# Editing a minibinder against an N-acetyltransferase

The target is an N-acetyltransferase from Synechococcaceae, or possibly one domain of it.

Target sequence: MLAGSQAVVSAWSGARLVGFGRASSDGVFRAVLWDVVVAEDQQGQGLGRRIVEALITSPTLERVERVYLMTTNSSGFYRQLGFQQVRSQQLMLRSQDDGRDTEAETSHGVSDEMN

Starting binder: SNSSEAEKKLMIAFLEAQKKYLKKNGLPKKGKGSLAIFKNDIDKNGKATTTLVEASSDISAEEYIKMIEKIIERLQEEIKKEQQ

Modelled complex:
């Protein structure tokens, strides 16, 4: 039985968190990037690329066959890093909270504030 | 809601791990500014490691630790206020 792994990358300008990214992995087949964000005043400086590269070269992710993510507006950024759109599958969401009006909500995305 | 408190507690945990790393390993003085990039890995057995991915800083590890301690104190004060 395969067990899960995680990697987290944080970037700091002094004491201020200016970049963050997280990945989860089954250790063998698949990993997913989550929550990749860069502070607005740090965008355009290559920080997003460095965060993603640190995640995908992590020992806990480097042996997986596929790395996935969800993005709203950053597909060009991720294509430059070797990602491509998967058109043969659809993202499906089930909310586990008791909140109202979540049945029609679109999926949570990975940040699109990369360069 | 308590999600803001949970996020602050997670941030404190990352900051404590960074402080522990700096106390053990120092920080190479390279370039200008204060940028540091850390990675935390948790393997399938729950074993955690911290890596300094890169740093471009003219600030000593002791100066970074002092800055980190101030942030931790601020976050702890914010959590305390939210509980009132």
């Amino acid at each position: 039985m395969l067990a899960g792994s995680q990697a987290v990358v944080s970037a700091w300008s002094g004491a201020r968190l200016v970049g963050f990214g997280r990945a989860s992995s089954d250790g063998v087949f698949r990993a997913v990037l989550w929550d990749v964000v860069v502070a607005e005043d740090q965008q355009g400086q290559g920080l997003g690329r460095r965060i993603v590269e640190a995640l995908i070269t992590s020992p806990t992710l480097e042996r997986v066959e596929r790395v996935y993510l969800m993005t709203t507006n950053s597909s060009g950024f991720y294509r430059q890093l070797g990602f491509q759109q998967v058109r043969s599958q659809q993202l499906m969401l089930r909310s586990q909270d008791d909140g109202r009006d979540t049945e029609a909500e679109t999926s949570h995305g990975v940040s699109d504030e990369m360069n | 809601s308590n999600s803001s408190e949970a996020e602050k507690k997670l941030m404190i945990a990352f900051l404590e791990a960074q402080k522990k790393y700096l106390k053990k390993n120092g920080l190479p003085k390279k370039g200008k500014g204060s940028l540091a990039i850390f990675k935390n890995d948790i393997d399938k057995n729950g074993k955690a490691t911290t890596t300094l991915v890169e740093a471009s800083s003219d600030i000593s590890a002791e100066e970074y630790i002092k800055m980190i301690e101030k942030i931790i104190e601020r976050l702890q004060e914010e959590i305390k206020k939210e509980q009132q």

Every structure and binding verdict here comes from calculation, and none from experiment.

## The binder's first strand and its surroundings

What do Gly31Glu and Arg74Lys do to the starting binder, our first parent? Neither its loop glycine nor its helix 2 arginine holds a steady contact with the target.

Prediction: The mutant ranks lower. The new residues make no lasting contact either, but binder Ser34 loses its hydrogen bonds to target Gly14. Removing a flexible glycine may reshape the loop they share.

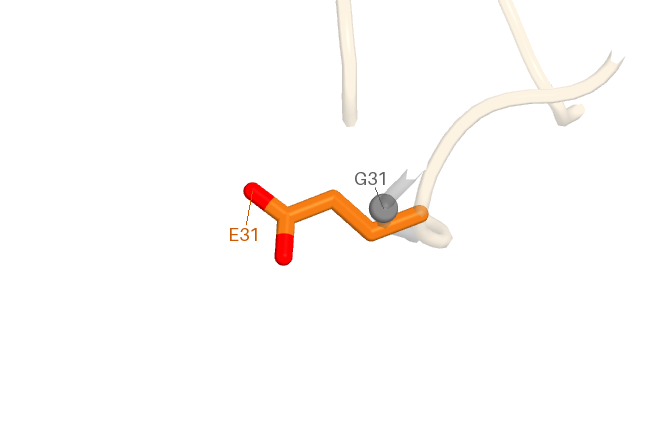
Gly31Glu, with the old side chain gray and the new one orange; target residues, blue in close-ups, are too distant to appear. Only one of the repeated predictions is pictured each time, with dashes for its possible hydrogen bonds; the text follows the consensus of the predictions, so the two can differ.

How does the binder take Phe38Gln, Lys39Glu, Met67Tyr and Ile71Leu? In strand 1, Phe38 pairs backbones with target Ser10, and Lys39 rests on target Val9 and Ser58. In helix 2, Met67 covers target Gly14 and Ala15, while Ile71 grazes that alanine.

Prediction: Predicted affinity falls sharply, and no reliable binding arrangement emerges. Polar replacements may weaken the strand's packing, or tyrosine may crowd the target's loop.

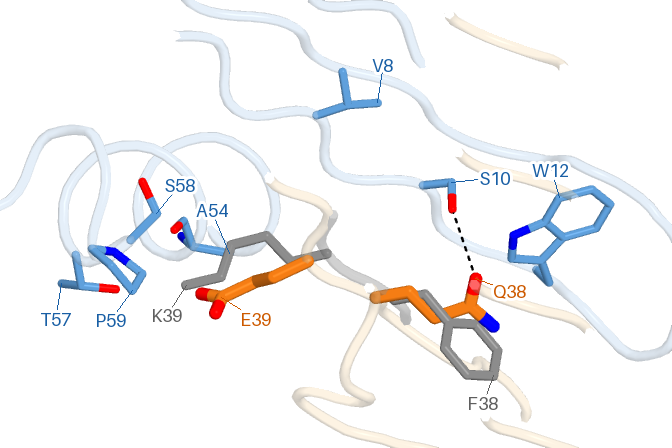
Phe38Gln and Lys39Glu, with target Val8, Ser10, Trp12 and Ser58.

What about Phe14Gln, Ala36Ile, Ile37Val and Asn40Ala? Phe14, in helix 1, lies against target Val8 and Phe20. Along strand 1, Ala36 and Asn40 pair backbones with target Trp12 and Val8, and Ile37 touches target Ala11.

Prediction: The calculation favors this mutant, which becomes the parent. The strand contacts persist, Gln14 keeps only target Val8, and binder Leu10 reaches target Gln6 and Val8, though binder Ser34 releases target Gly14. Branched isoleucine suits a strand better than alanine and may steady the pairing, but no edit is tested alone.

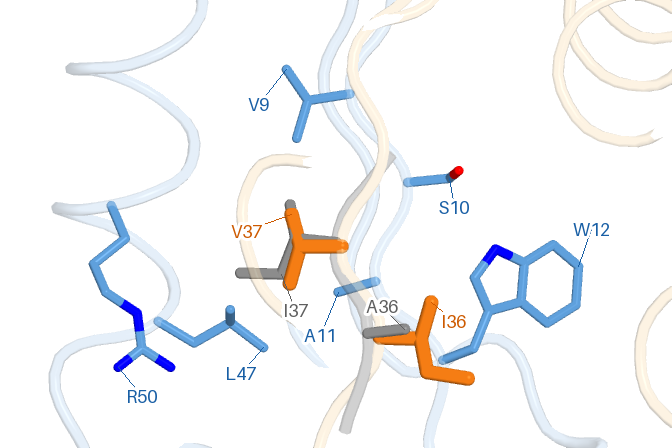
Ile37Val and Ala36Ile, with target Ser10, Ala11 and Trp12.

Which way do Glu54Gly and Tyr64Met move the design? Glu54, in strand 2, forms a salt bridge with target Arg50, and Tyr64, in helix 2, leans on target Trp12.

Prediction: It ranks far lower, with no dependable placement on the target. Glycine removes the charge and tends to destabilize strands, while methionine lacks a ring to lay against tryptophan. Either could matter.

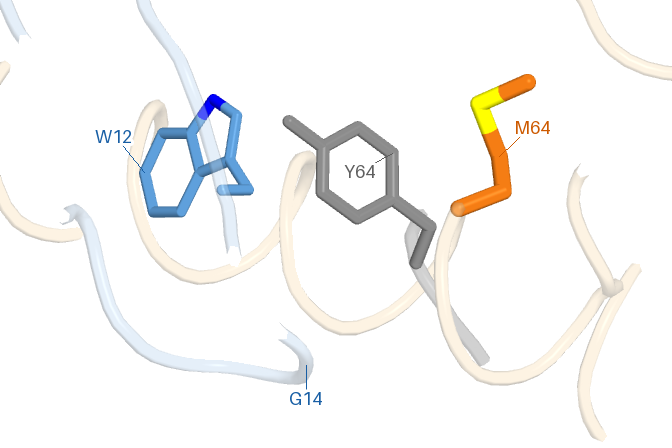
Tyr64Met overlaid on the parent's pose, with target Trp12 and Gly14.

What follows from Glu7Gln, Phe38Tyr, Ile42Arg and Lys44Ala? Glu7, in helix 1, sits near the like-charged target Asp35. Phe38 and Ile42 pair backbones with target Ser10 and Gln6, and the loop residue Lys44 brushes target Ser5.

Prediction: The mutant is disfavored by the calculation and docks differently. Gln7 meets target Val37 and Ser111, Tyr38 lies on target Val9, Ala11 and Ala54, and Ala44 is free. Arg42 leaves target Gln6 to hydrogen-bond with target Asp41 and Gln45. Unpairing that end of the strand may outweigh the gains.

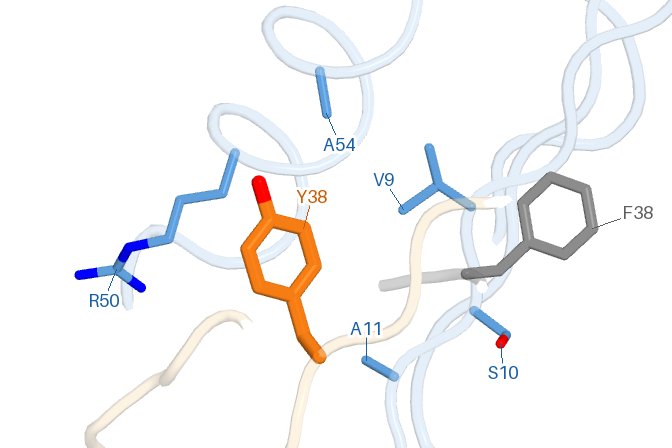
Phe38Tyr, with the old binder overlaid on the new pose beside target Val9, Ser10, Ala11 and Ala54.

## The helices and the strand pairing

What happens with Lys8Leu, Ile12Leu and Gln14Leu, all in helix 1? Of the old residues, only Gln14 has a steady target partner, Val8.

Prediction: Predicted affinity rises, and all three leucines carry forward. Leu14 stays on target Val8, while the other two remain off the interface. Binder Ser34 now hydrogen-bonds to target Ser13 and Gly14, and binder Glu7 no longer sits by target Asp35. Leucine is a good helix former and a natural nonpolar partner for valine, which may explain the gain.

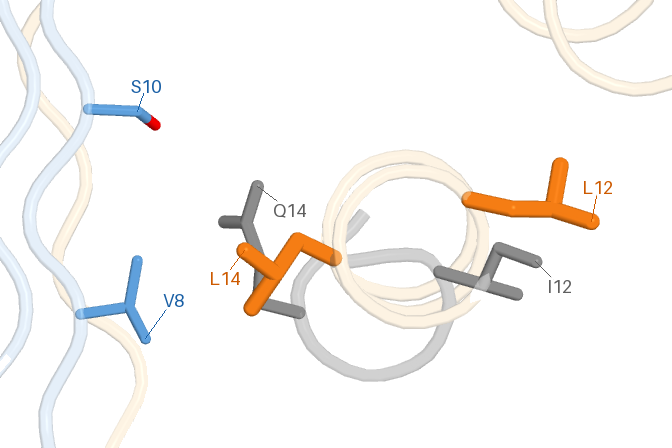
Gln14Leu and Ile12Leu, with target Val8 and Ser10.

How do Leu35Ala, Ile42Phe, Glu54Asp and Tyr64Lys fare? Leu35, in strand 1, skims target Ala11, Trp12, Val18 and Arg50. Ile42 pairs with and rests on target Gln6, Glu54 bridges to target Arg50, and Tyr64 touches target Trp12.

Prediction: They rank much lower. Asp54 keeps the salt bridge, Phe42 adds target Leu2 and Val8, and Ala35 remains peripheral. Lys64 trades the tryptophan for a hydrogen bond to target Gly14, which binder Ser34 releases. Weaker packing around target Trp12 is a plausible cost.

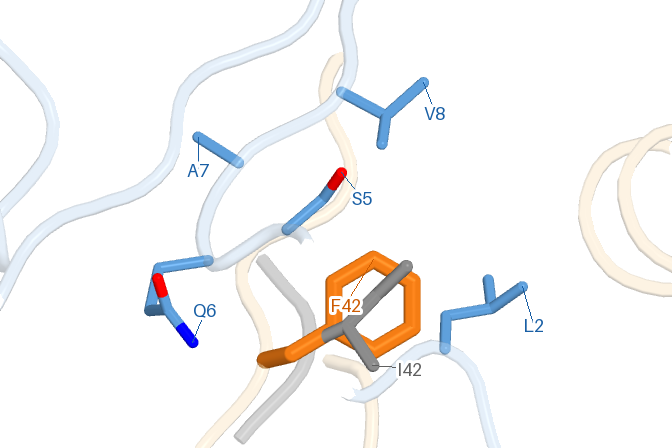
Ile42Phe, with target Leu2, Gln6 and Val8.

Where do Leu10Lys, Ala40Asn, Tyr64Leu and Ile71Gly lead? Leu10, in helix 1, has no regular target contact, and Ala40 pairs with target Val8. Tyr64 and Ile71 rest on target Trp12 and Ala15, respectively.

Prediction: The calculation strongly disfavors them. Asn40 keeps the pairing and Lys10 grazes target Gln6, but Leu64 and Gly71 lose their partners, and binder Ser34 lets go of target Ser13 and Gly14. Smaller side chains probably leave this patch uncovered, and glycine may loosen helix 2.

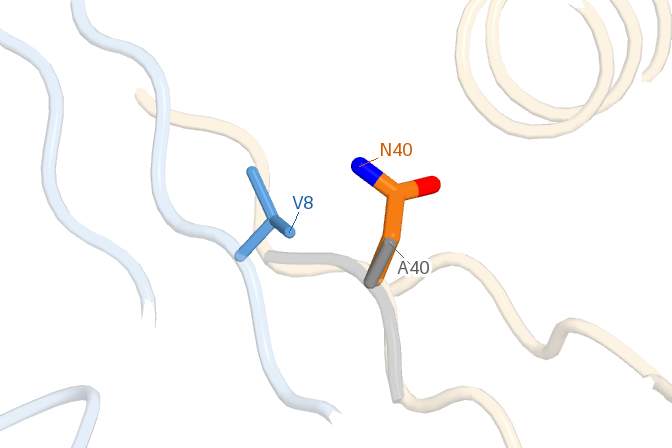
Ala40Asn, with target Val8.

What is the effect of Ile36Val, Val37Arg and Ile59Gln? Ile36 pairs backbones with target Trp12, Val37 sits on target Ala11, and Ile59 lies in a loop without steady target contact.

Prediction: Computed affinity drops steeply, and the model cannot place the binder with confidence. Arg37 is the likeliest suspect, since it brings a long, charged side chain to a nonpolar contact near the positive target Arg50.

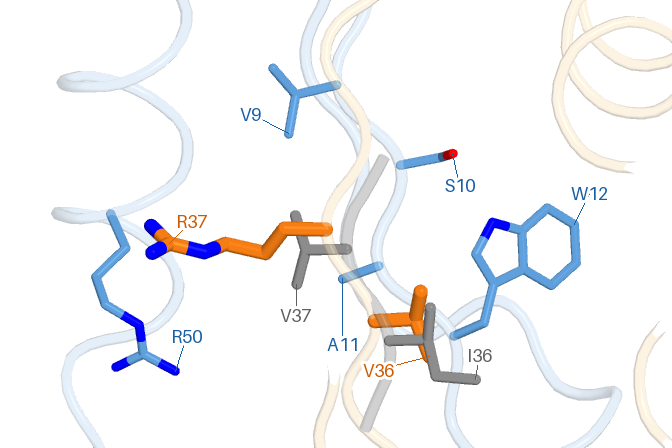
Val37Arg and Ile36Val overlaid on the parent's pose, with target Ala11, Trp12 and Arg50.

What comes of Ser34His, Lys39Ile and Ala40Trp? Ser34 hydrogen-bonds to target Ser13 and Gly14, Lys39 lies across target Val9 and Ser58, and Ala40 pairs with target Val8.

Prediction: The mutant ranks far below the parent, and its pose shifts. His34 makes only glancing contact, Ile39 keeps target Val9 but loses Ser58, and Trp40 adds packing against target Val8. The bulkier residues may displace the strand at the expense of the loop's hydrogen bonds.

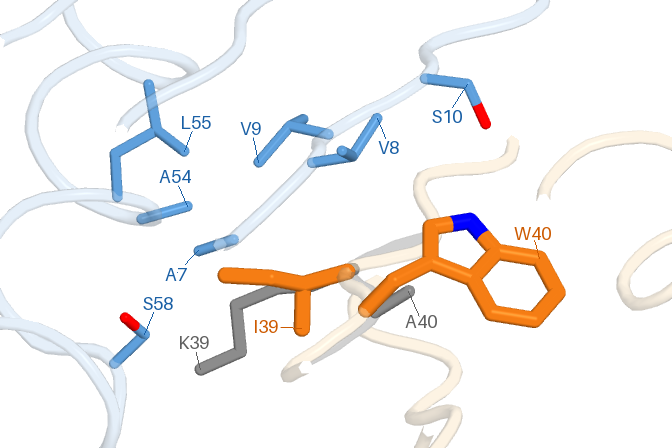
Lys39Ile and Ala40Trp, with target Val8, Val9 and Ser58.

How does the parent respond to Ala13Leu and Lys39Met? Ala13, in helix 1, makes no lasting target contact, while Lys39 touches target Val9 and Ser58.

Prediction: The mutant ranks higher and takes over as parent. Met39 keeps both partners and adds target Ala54, while binder Asp41 exchanges its bond to target Ser58 for closer contact with target Pro59 and Thr60. Methionine offers lysine's reach without the charge, which probably suits this largely nonpolar spot. Leu13 stays off the target but could contribute through the fold.

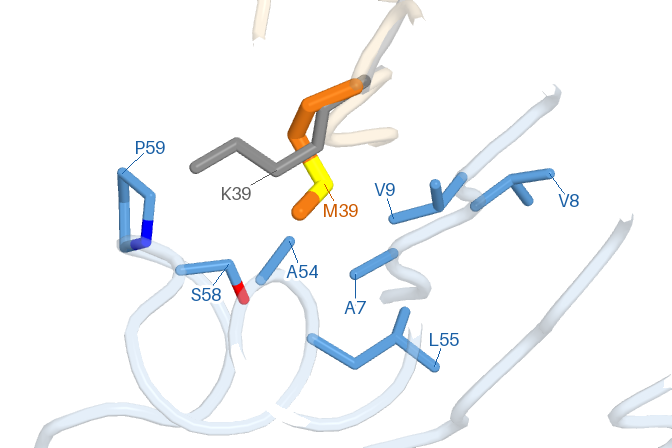
Lys39Met, with target Val9, Ala54 and Ser58.

## Helix 1 and the neighboring strands

What do Glu5Ile, Leu14Gln and Arg74Lys change? Leu14 rests on target Val8, whereas Glu5, in helix 1, and Arg74 have no steady target partner.

Prediction: Predicted affinity falls. Ile5 and Lys74 stay clear of the target and Gln14 still touches its Val8, but binder Met11 loses target Trp12 and binder Glu7 approaches target Asp35. Helix 1 may be settling less favorably.

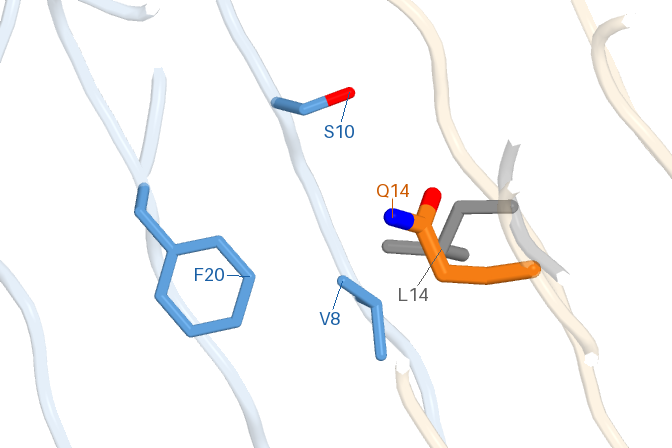
Leu14Gln, with target Val8, Ser10 and Phe20.

What about Leu14Pro, Ala40Gly and Lys44Ile? Leu14 and Ala40 meet target Val8, by side chain and backbone respectively, and Lys44 touches target Ala3.

Prediction: This combination is heavily disfavored, and no trustworthy complex is found. Proline breaks helices and glycine loosens strands, so both supports for target Val8 may be compromised.

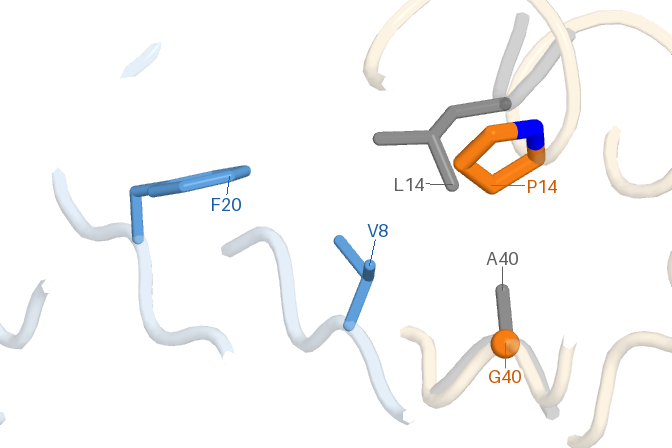
Ala40Gly and Leu14Pro, with target Val8 and Phe20.

How do Leu14Lys, Leu15Ile, Ile36Phe and Val37Ile play out? Leu14 and Leu15, in helix 1, cover target Val8 and Trp12. Ile36 pairs with that tryptophan, and Val37 touches target Ala11.

Prediction: The mutant ranks far lower, its docking left uncertain. The starting binder accommodates Ile37, so a charge beside target Val8 or a bulky ring at binder position 36 seems a likelier cause.

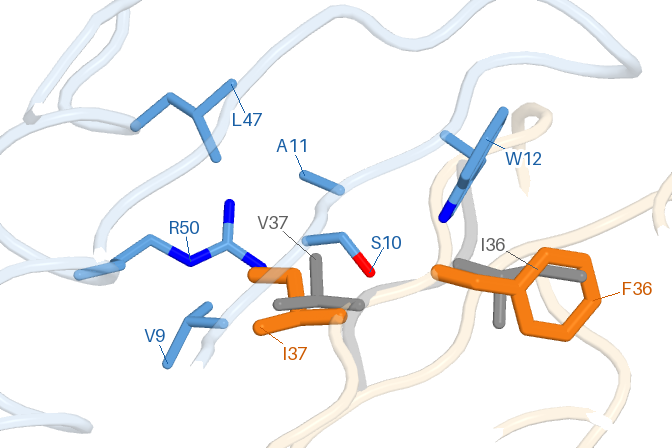
Val37Ile and Ile36Phe, with target Ser10, Ala11 and Trp12.

What happens when Leu14Gln comes with Gln76Glu? Leu14 contacts target Val8, and Gln76, in helix 2, has no regular contact with the target.

Prediction: The calculation disfavors the pair. Gln14 retains target Val8 and Glu76 gains no partner, while binder Met11 again loses target Trp12. The repetition suggests that the residue at position 14 influences how the helix sits.

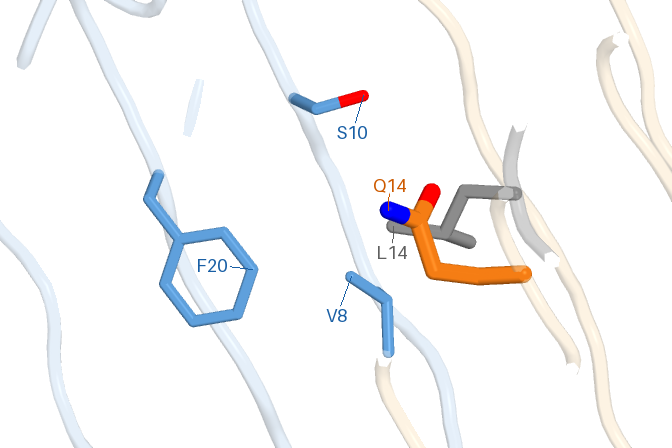
Leu14Gln, with target Val8, Ser10 and Phe20.

Which way do Ser3Phe and Glu54Gln go? Ser3, in helix 1, has no steady target contact, while Glu54 lies against target Arg50 and forms a salt bridge with it.

Prediction: Modelled affinity falls. Phe3 finds no partner, and Gln54 keeps the packing but replaces the salt bridge with a hydrogen bond. Lost charge attraction is the simplest reading, though Phe3 may share the blame.

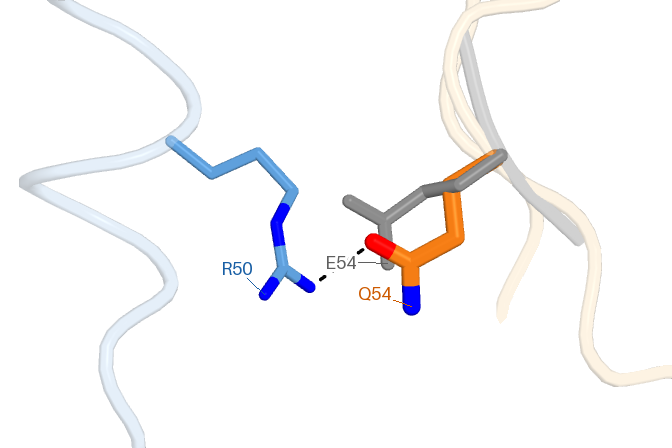
Glu54Gln, with target Arg50.

And Leu14Gln with Ala61Lys? Leu14 sits on target Val8, and Ala61, in helix 2, holds no steady contact with the target.

Prediction: Here predicted affinity falls a long way. Gln14 adds hydrogen bonds to target Val8 and Ser10, yet binder Met11 loses target Trp12, and binder Tyr64 and Met67 leave target Gly14. Lys61 finds no partner and may disturb helix 2 indirectly.

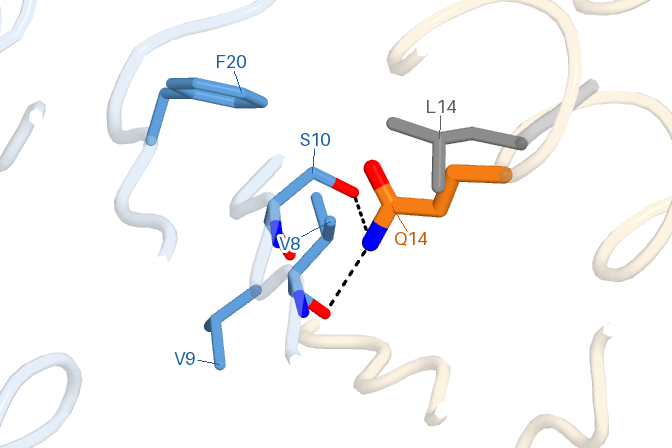
Leu14Gln, with target Val8, Val9, Ser10 and Phe20.

What results from Leu15Ile, Ile42Phe and Ile71Val? The old residues rest on target Trp12, Gln6 and Ala15, respectively.

Prediction: The mutant ranks much lower. Ile15 keeps target Trp12, and Phe42 adds target Ser5 and Val8, but Val71 only skims target Ala15, which binder Met67 loses. Poorer coverage of that loop may outweigh the phenylalanine's extra contacts.

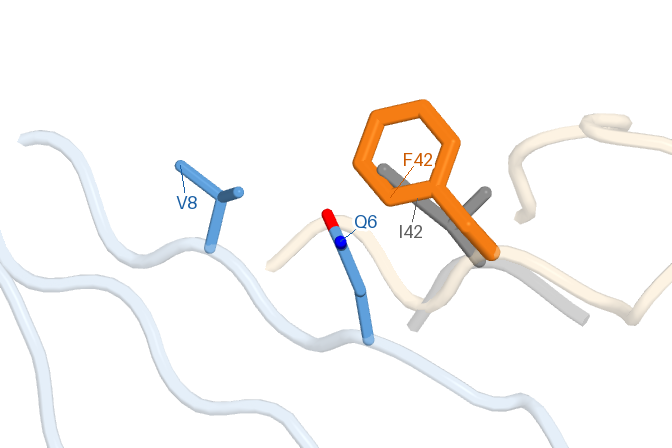
Ile42Phe, with target Gln6 and Val8.

## What this target wants

The best design is the Ala13Leu and Lys39Met mutant, which ranks far above the start and has a confidently predicted interface. It also inherits Lys8Leu, Ile12Leu, Phe14Leu (by way of glutamine), Ala36Ile, Ile37Val and Asn40Ala.

Final binder: SNSSEAELKLMLLLLEAQKKYLKKNGLPKKGKGSLIVFMADIDKNGKATTTLVEASSDISAEEYIKMIEKIIERLQEEIKKEQQ

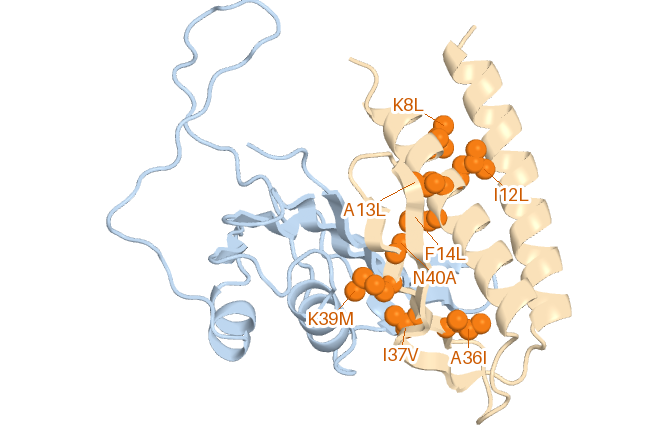
The final complex, with the target pale blue, the binder pale orange and side chains changed from the start as orange spheres.

Because edits come in groups, individual preferences are inferences. The predictions favor a binder strand whose Ile36, Phe38, Ala40 and Ile42 pair backbones with target Trp12, Ser10, Val8 and Gln6. Along it, they favor compact, nonpolar Val37 against target Ala11 and long, uncharged Met39 across target Val9, Ala54 and Ser58.

Around that strand, they favor nonpolar cover: binder Leu14 on target Val8, binder Met11 and Leu15 on target Trp12, and binder Tyr64, Met67 and Ile71 over target Gly14 and Ala15. The polar anchors are binder Gln18 at target Ser10, small Ser34 at target Ser13 and Gly14, Asp41 at target Thr60, and negatively charged Glu54 at target Arg50.

The calculations disfavor mutants that put glycine or proline into the contacting helices and strands, introduce charge at binder positions 14 or 37, shrink positions 64 or 71, or neutralize position 54. Large aromatics at 40 or 42 add contacts, but appear only in mutants predicted to bind much more weakly.